The starting design is a nanobody of 112 residues, modelled against the ribosomal silencing factor RsfS of a Verrucomicrobiales bacterium. Its three binding loops, CDR1 to CDR3, lie across a largely hydrophobic surface of strands and helices bordered by acidic residues.

Target sequence: MPNKTPETAPRQLAILCAELADKVKAEDVRVLDVRGVSGVTDYFVLATGNNEPHVRAIWNEIARRTKELHLTTTRNPEGARSGKWVVLDFYDVVVHVLHRDQRTEYDLDALWNDAPTVPLPFIEKATA

Starting nanobody: EVQLVESGGGLVQAGGSLRLSCVASGISIRFHPMAWYRQPPGNERDWVATIILGRTKYADSVKGRFTVSRDNAKNTLYLQMNSLEPEDTATYYCWDAPTDIWGQGTLVTVSS

The two are predicted to dock like this:
């Protein structure tokens, strides 16, 4: 039998958020393992929308499904009004849904290139 | 009501230091992408520094002299400015990316 290392609830939540983003066709979906690097959270989930309505669709799907599973945040998502950069704060998992212009401007993949990524075999990565 | 309020500006001699504060109210800024900008007199608003996903980036003109930090317990973003130069004279603004809200600004004047 393979080694059975139990996955933590935060890791499972991060993977779920990534899967939900992928189902609504988010681009460049990544899960960053920032335990011991950030000091205040365990995982970042990054997902990119093509336009403001797409950003809204992505975070709405995540918010809807996590609410159905009783995985609520303590507040409404910040930035939902602008549709350019939305933060869903689940404490141990922080989801960032961005307009592609914001992702490109800040070069987020390079910013955290030293953080391990969580494998997401259900998502085909976009071409580099 | 969501607000960002900057403070800590003032008159300082070249080579001196100041720490600017940006206190947020009405939102939690934990892990928000945020930035400092500055507007020199008679000029356009220039990017200074960004804190994003727990990491920081700086304009070349301020690298090594300015440091951004955030205190989540006080819901406050800081800009520590050291080795100030007359070219750093500007009104400094705090910006919160998710809400697209700006503070009112705090004036920094660096003499001689």
């Amino acid at each position: 039998m393979p080694n059975k290392t139990p996955e933590t609830a935060p890791r499972q939540l991060a993977i779920l958020c990534a899967e939900l983003a992928d189902k609504v066709k988010a681009e460049d979906v990544r899960v960053l393992d920032v335990r011991g690097v950030s000091g205040v959270t365990d995982y970042f989930v990054l997902a990119t929308g093509n336009n403001e309505p797409h950003v809204r669709a992505i975070w709405n799907e995540i918010a809807r499904r996590t609410k159905e599973l009783h995985l609520t945040t303590t507040r409404n998502p910040e930035g939902a009004r602008s549709g350019k950069w939305v933060v869903l704060d689940f404490y141990d998992v922080v989801v960032h849904v961005l307009h592609r212009d914001q992702r490109t401007e800040y070069d987020l993949d390079a910013l955290w290139n030293d953080a391990p990524t969580v494998p997401l075999p259900f998502i085909e990565k976009a071409t580099a | 009501e969501v607000q960002l309020v900057e403070s800590g500006g003032g008159l300082v001699q070249a080579g001196g230091s100041l720490r600017l504060s940006c206190v947020a109210s009405g939102i939690s800024i934990r892990f928000h992408p945020m930035a400092w900008y500055r507007q020199p007199p008679g000029n356009e608003r220039d990017w200074v520094a960004t804190i994003i996903l727990g990491r920081t980036k700086y304009a070349d003109s301020v690298k090594g002299r300015f440091t951004v930090s955030r205190d989540n317990a006080k819901n406050t973003l800081y800009l520590q400015m050291n080795s100030l130069e007359p070219e750093d004279t500007a009104t400094y603004y705090c910006w919160d990316a998710p809400t697209d809200i700006w503070g009112q600004g705090t004036l920094v004047t660096v003499s001689s």

All structures and binding effects described here come from computation, and none from measurement. Residues are numbered sequentially along each chain, with no antibody scheme.

In CDR1, Arg30 forms a salt bridge with target Asp89, and Phe31 rests on target Val40, Thr41, Phe44 and Val94. CDR2 sets Ile52 and Leu53 against hydrophobic side chains around target Leu108, while CDR3 reaches target Glu78 and Ser82 through Pro98. Each mutant is made from, and compared with, the best design so far, called the template.

## Mutant 1: position 55

Changing arginine 55 to serine in CDR2 gives a mutant that is inferior by the score. Arg55 pairs with target Asp114, lies against Leu111 and Trp112, and hydrogen-bonds to the Leu111 backbone. Serine, short and uncharged, probably cannot replace these contacts, and no reliable binding pose emerges.

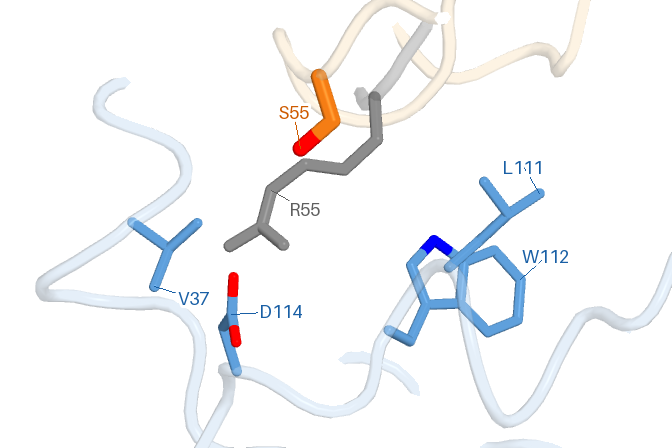
Arginine 55 to serine, with the old side chain gray, the new one orange, and target Val37, Leu111, Trp112 and Asp114 blue. Dashes in these pictures mark polar contacts in a single prediction; a bond that most other predictions lack is treated as absent in the text.

## Mutant 2: positions 32 and 53

Histidine 32 to tyrosine with leucine 53 to phenylalanine also scores as inferior. In the template, His32 touches target Glu78 and Val87, and Leu53 sits among target Phe44, Leu46, His96, Leu108 and Trp112. Larger side chains may crowd these sites, but the mutant's placement is too uncertain to tell.

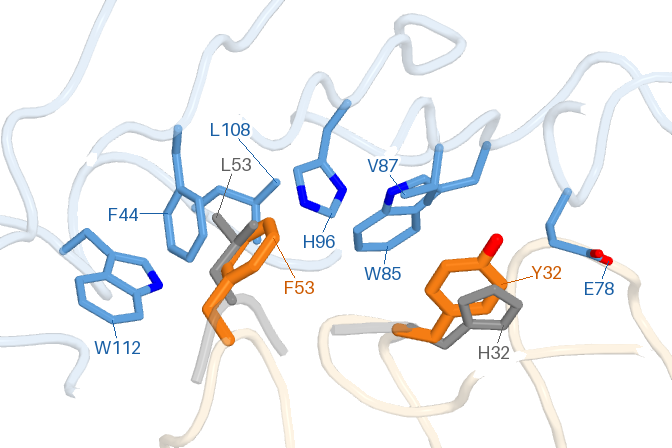
Histidine 32 to tyrosine and leucine 53 to phenylalanine, with target Phe44, Glu78, Val87 and Trp112.

## Mutant 3: positions 53 and 55

Leucine 53 and arginine 55 both change to glycine, and the result is inferior by the score. CDR2 gives up a hydrophobic anchor and its salt bridge to target Asp114, and probably becomes more flexible. The model finds no convincing fit.

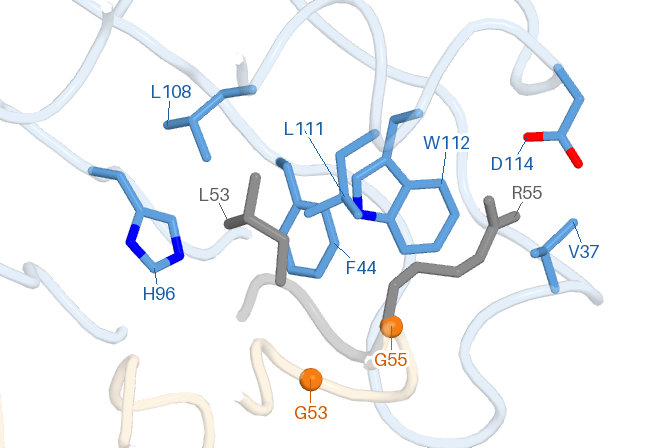
Leucine 53 and arginine 55 to glycine, laid onto the template's pose beside target Phe44, Trp112 and Asp114.

## Mutant 4: position 97

Alanine 97 to glycine in CDR3 scores about level with the template, which is retained. Alanine has no stable target contact and glycine only grazes target Trp85, so the methyl group seems to matter little here.

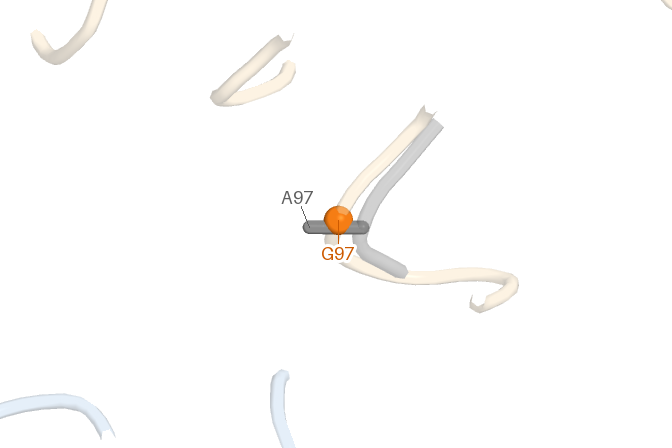
Alanine 97 to glycine, with no target residue near enough to draw.

## Mutant 5: positions 31 and 53

By the score, phenylalanine 31 to tyrosine with leucine 53 to glycine is inferior. Both original residues press on target Phe44. Losing the leucine's packing or adding a hydroxyl in hydrophobic surroundings could be responsible, although there is no dependable pose to inspect.

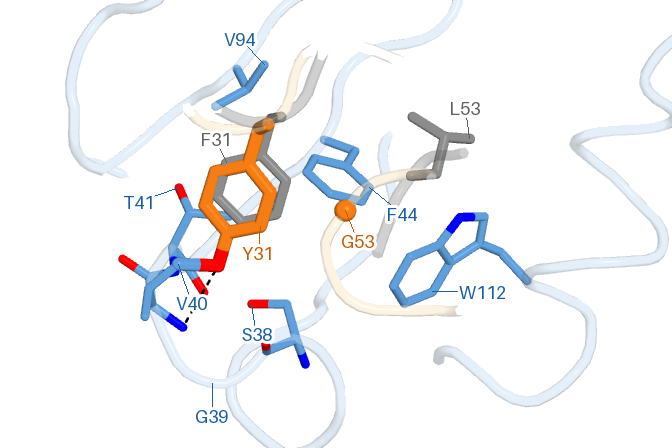
Phenylalanine 31 to tyrosine and leucine 53 to glycine, with target Val40, Phe44, Val94 and Trp112.

## Mutant 6: positions 52 and 57

Isoleucine 52 to phenylalanine and lysine 57 to tryptophan together prove inferior. Both template residues touch target Leu111, and Ile52 also meets target Trp85, Tyr106 and Leu108. The mutant cannot be placed with confidence, perhaps because CDR2 lacks room for the added rings.

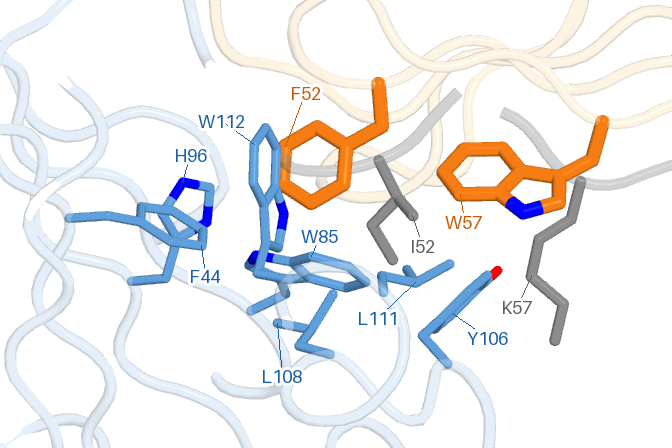
Isoleucine 52 to phenylalanine and lysine 57 to tryptophan, with target Trp85, Tyr106, Leu108 and Leu111.

## Mutant 7: positions 30 and 31

The score rates arginine 30 to phenylalanine with phenylalanine 31 to tyrosine as inferior. Phenylalanine cannot reproduce the arginine's salt bridge to target Asp89 or its hydrogen bonds to the target backbone at Val40 and Tyr91. That loss may contribute, but the pose is unresolved and neither change is tested alone.

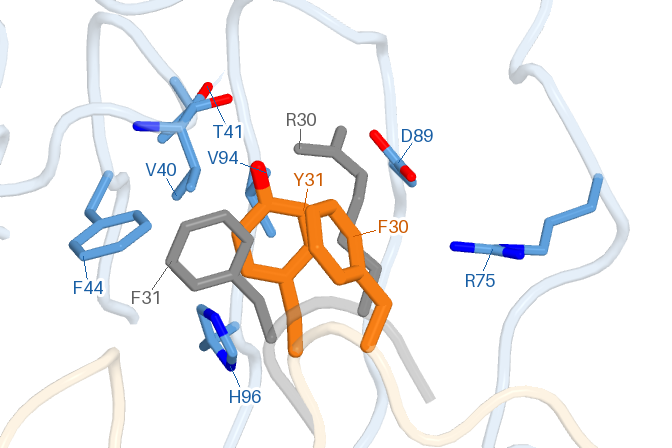
Arginine 30 to phenylalanine and phenylalanine 31 to tyrosine, with target Val40, Phe44 and Asp89.

## Mutant 8: positions 33 and 98

Changing proline 33 to leucine and proline 98 to histidine yields an inferior score. Pro33 rests on target Trp85, and Pro98 on target Glu78. Proline restricts the backbone, so one of the loops may lose a useful shape; the mutant's own contacts remain uncertain.

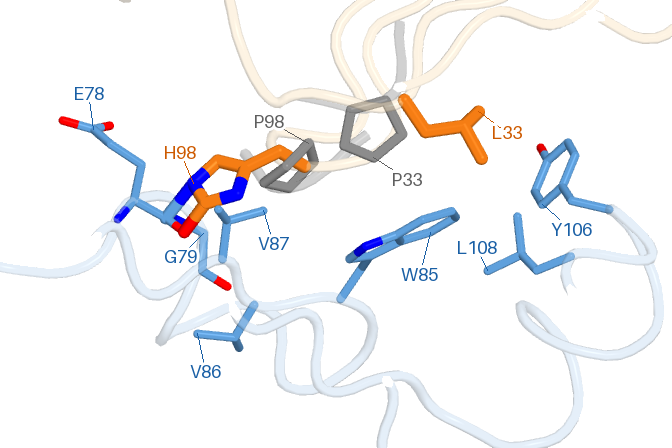
Proline 33 to leucine and proline 98 to histidine, with target Glu78, Trp85 and Val87.

## Mutant 9: positions 31, 33 and 97

Phenylalanine 31 to histidine, proline 33 to phenylalanine and alanine 97 to glycine make a mutant far superior by the score. It becomes the template.

His31 keeps the packing on target Thr41 and Val94 and adds hydrogen bonds to target Asp89 and, through its backbone, His96. Where proline met only target Trp85, Phe33 also reaches Tyr106 and Leu108. Nearby, binder Leu53 gains target Val40, Thr41 and Val94, Ile52 loses target Trp85 and Tyr106, and Arg30 loses its bond to target Val40. A polar partner for the aspartate and broader aromatic packing plausibly explain the gain, though no single change can be credited. Gly97, neutral when tried alone, only brushes target Trp85.

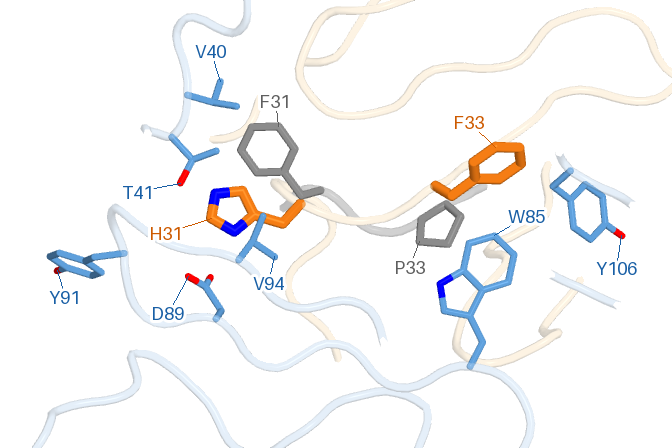
Phenylalanine 31 to histidine and proline 33 to phenylalanine, with target Trp85, Asp89, Val94 and Tyr106.

## Mutant 10: position 52

Isoleucine 52 to tyrosine is far inferior to the new template by the score. Ile52 now makes only light contact with target Phe44, His96, Leu108, Leu111 and Trp112. Yet tyrosine leaves no credible pose, suggesting that this space cannot take a large ring.

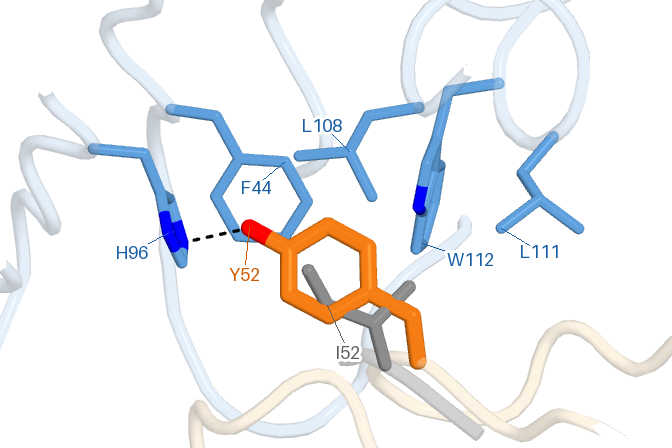
Isoleucine 52 to tyrosine, with target Phe44, His96, Leu108, Leu111 and Trp112.

## Mutant 11: position 32

Histidine 32 to serine scores as superior and is carried forward. Serine keeps the hydrogen bond to target Glu78 while shedding histidine's packing on Glu78 and Val87. A small hydrogen-bond donor may suffice and let its neighbours settle: binder Pro98 gains contact with target Glu78, and Arg30 with target Val40. The gain comes although binder Ser28 loses a backbone bond to Glu78 and binder Asp96 now sits near that like charge.

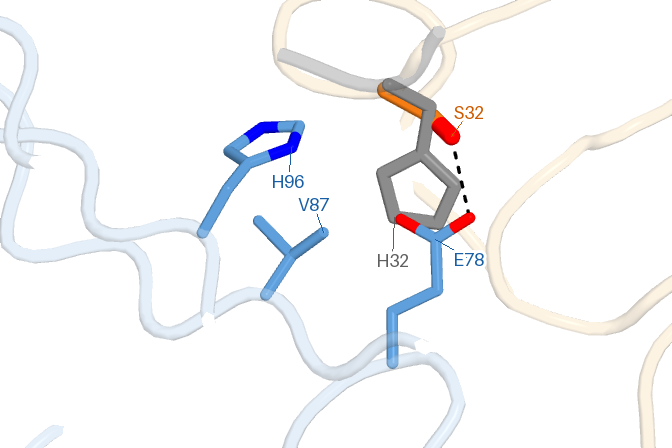
Histidine 32 to serine, with target Glu78, Val87 and His96.

## Mutant 12: position 98

With proline 98 changed to lysine, the score is far inferior. Pro98 fits against target Glu78, Trp85 and Val87. Lysine might seem a natural partner for the glutamate, but no trustworthy pose results, so the compact ring probably matters more than charge.

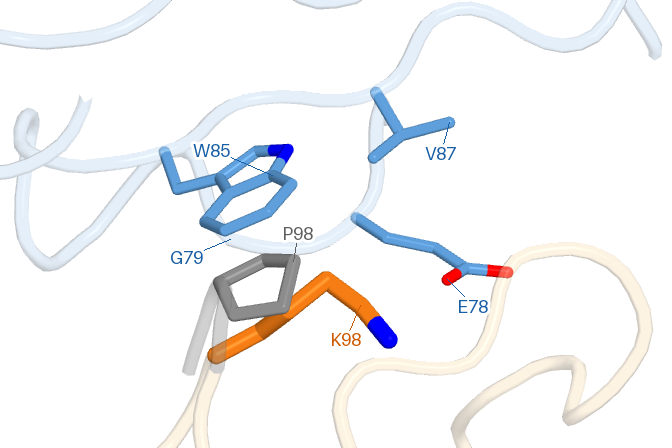
Proline 98 to lysine, with target Glu78, Gly79, Trp85 and Val87.

## Mutant 13: positions 33 and 95

Phenylalanine 33 to tyrosine with tryptophan 95 to valine is inferior by the score. The pose shifts: Tyr33 keeps target Trp85 but trades Tyr106 and Leu108 for Val87 and His96. In CDR3, valine scarcely reaches target Tyr106, on which tryptophan rested, and binder His31 loses its bond to target Asp89. New contacts, including a hydrogen bond from binder Tyr37 to target Glu105, apparently do not compensate.

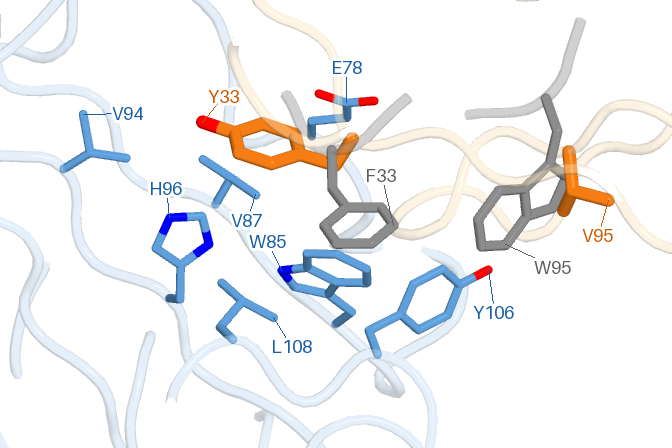
Phenylalanine 33 to tyrosine and tryptophan 95 to valine, with target Trp85, Val87, His96 and Tyr106.

## Mutant 14: positions 55 and 99

Arginine 55 to histidine, paired with threonine 99 to asparagine, comes out inferior. His55 still meets target Trp112 and the Leu111 backbone, but the salt bridge to Asp114 is gone. Asn99 bonds to the backbone of target Gly79 instead of leaning on Glu78, which also loses its contacts with binder Ser32 and Pro98. Either set of losses could explain the result.

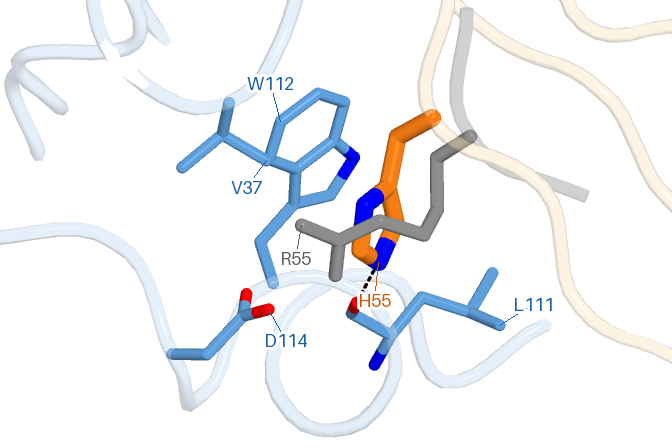
Arginine 55 to histidine, with target Val37, Leu111, Trp112 and Asp114.

## Mutant 15: positions 33, 95 and 98

Combining phenylalanine 33 to tryptophan, tryptophan 95 to lysine and proline 98 to isoleucine is far inferior by the score. Between them, the original residues cover target Glu78, Trp85, Val87, Tyr106 and Leu108. Reshaping all three probably disrupts that fit, and no well-defined complex is predicted.

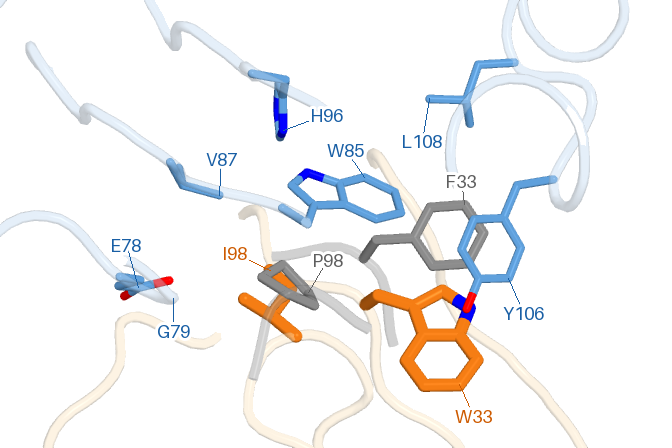
Phenylalanine 33 to tryptophan and proline 98 to isoleucine, with target Glu78, Trp85 and Tyr106.

## Mutant 16: positions 30 and 55

Arginine 30 to methionine with arginine 55 to lysine is superior by the score, and both changes enter the template. Met30 stays against target Val40 without arginine's hydrogen bonds, while binder His31 takes over the bond to the Val40 backbone and the packing on target Tyr91. Lys55 loses the bond to the target Leu111 backbone but preserves the Asp114 salt bridge and lies along Val37, Leu111 and Trp112. A flexible chain with a charged tip seems to suit this site, though either change may supply the gain.

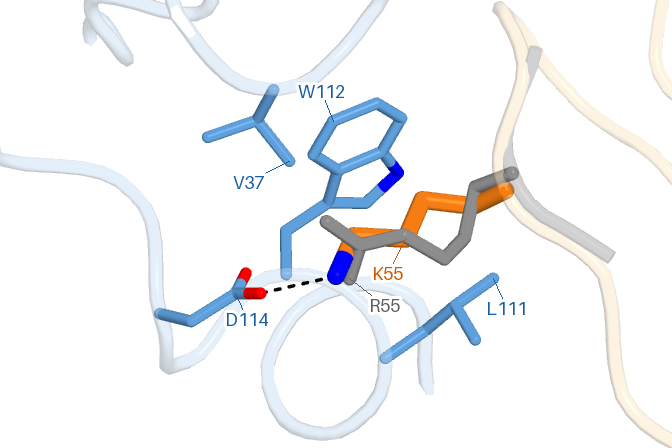
Arginine 55 to lysine, with target Val37, Leu111, Trp112 and Asp114.

## Mutant 17: positions 52 and 95

Isoleucine 52 to valine with tryptophan 95 to isoleucine scores as inferior, so the template stands. Val52 touches target Leu111 in place of Phe44 and Leu108, Ile95 loses target Tyr106, and binder Thr99 leaves target Glu78. The smaller side chains probably cover too little hydrophobic surface.

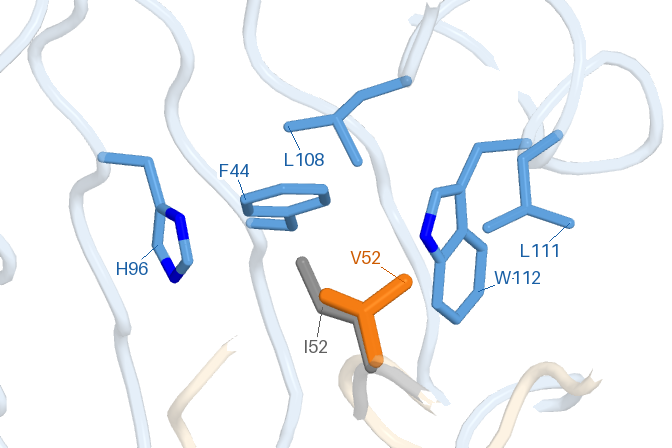
Isoleucine 52 to valine, with target Phe44, Leu108 and Leu111.

## What the predictions favor

The best design is mutant 16, far superior to the start by the score and with a confidently predicted interface. It carries Met30, His31, Ser32, Phe33, Lys55 and Gly97.

Final nanobody: EVQLVESGGGLVQAGGSLRLSCVASGISIMHSFMAWYRQPPGNERDWVATIILGKTKYADSVKGRFTVSRDNAKNTLYLQMNSLEPEDTATYYCWDGPTDIWGQGTLVTVSS

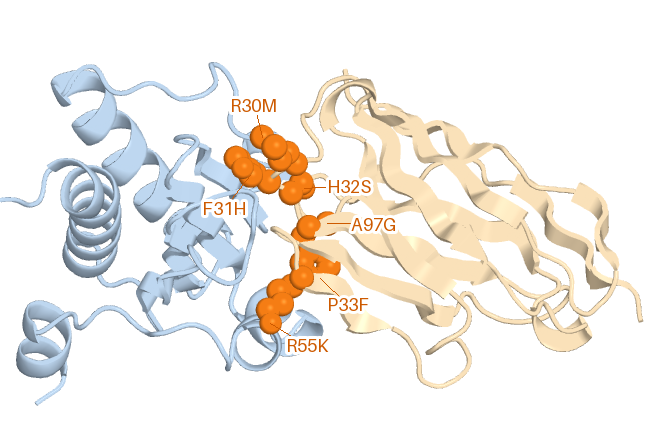
The whole final complex, with the target pale blue, the binder pale orange and side chains that differ from the start as orange spheres.

In CDR1, the predictions favor histidine at 31 to bond with target Asp89, a small donor at 32 for target Glu78, and phenylalanine at 33 across target Trp85, Tyr106 and Leu108. Position 30 needs no charge in that setting. Of these preferences, only serine 32 rests on an isolated change.

In CDR2, they favor medium-sized aliphatic residues at 52 and 53 against target Phe44, and a long, positive side chain at 55 for target Asp114. In CDR3, they favor keeping tryptophan 95 on target Tyr106 and proline 98 on target Glu78, Trp85 and Val87.

The clearest things to avoid are tyrosine at 52, a short neutral residue at 55 and lysine at 98. Combined changes also argue, less directly, against enlarging or removing the side chain at 53 and against shrinking the one at 95.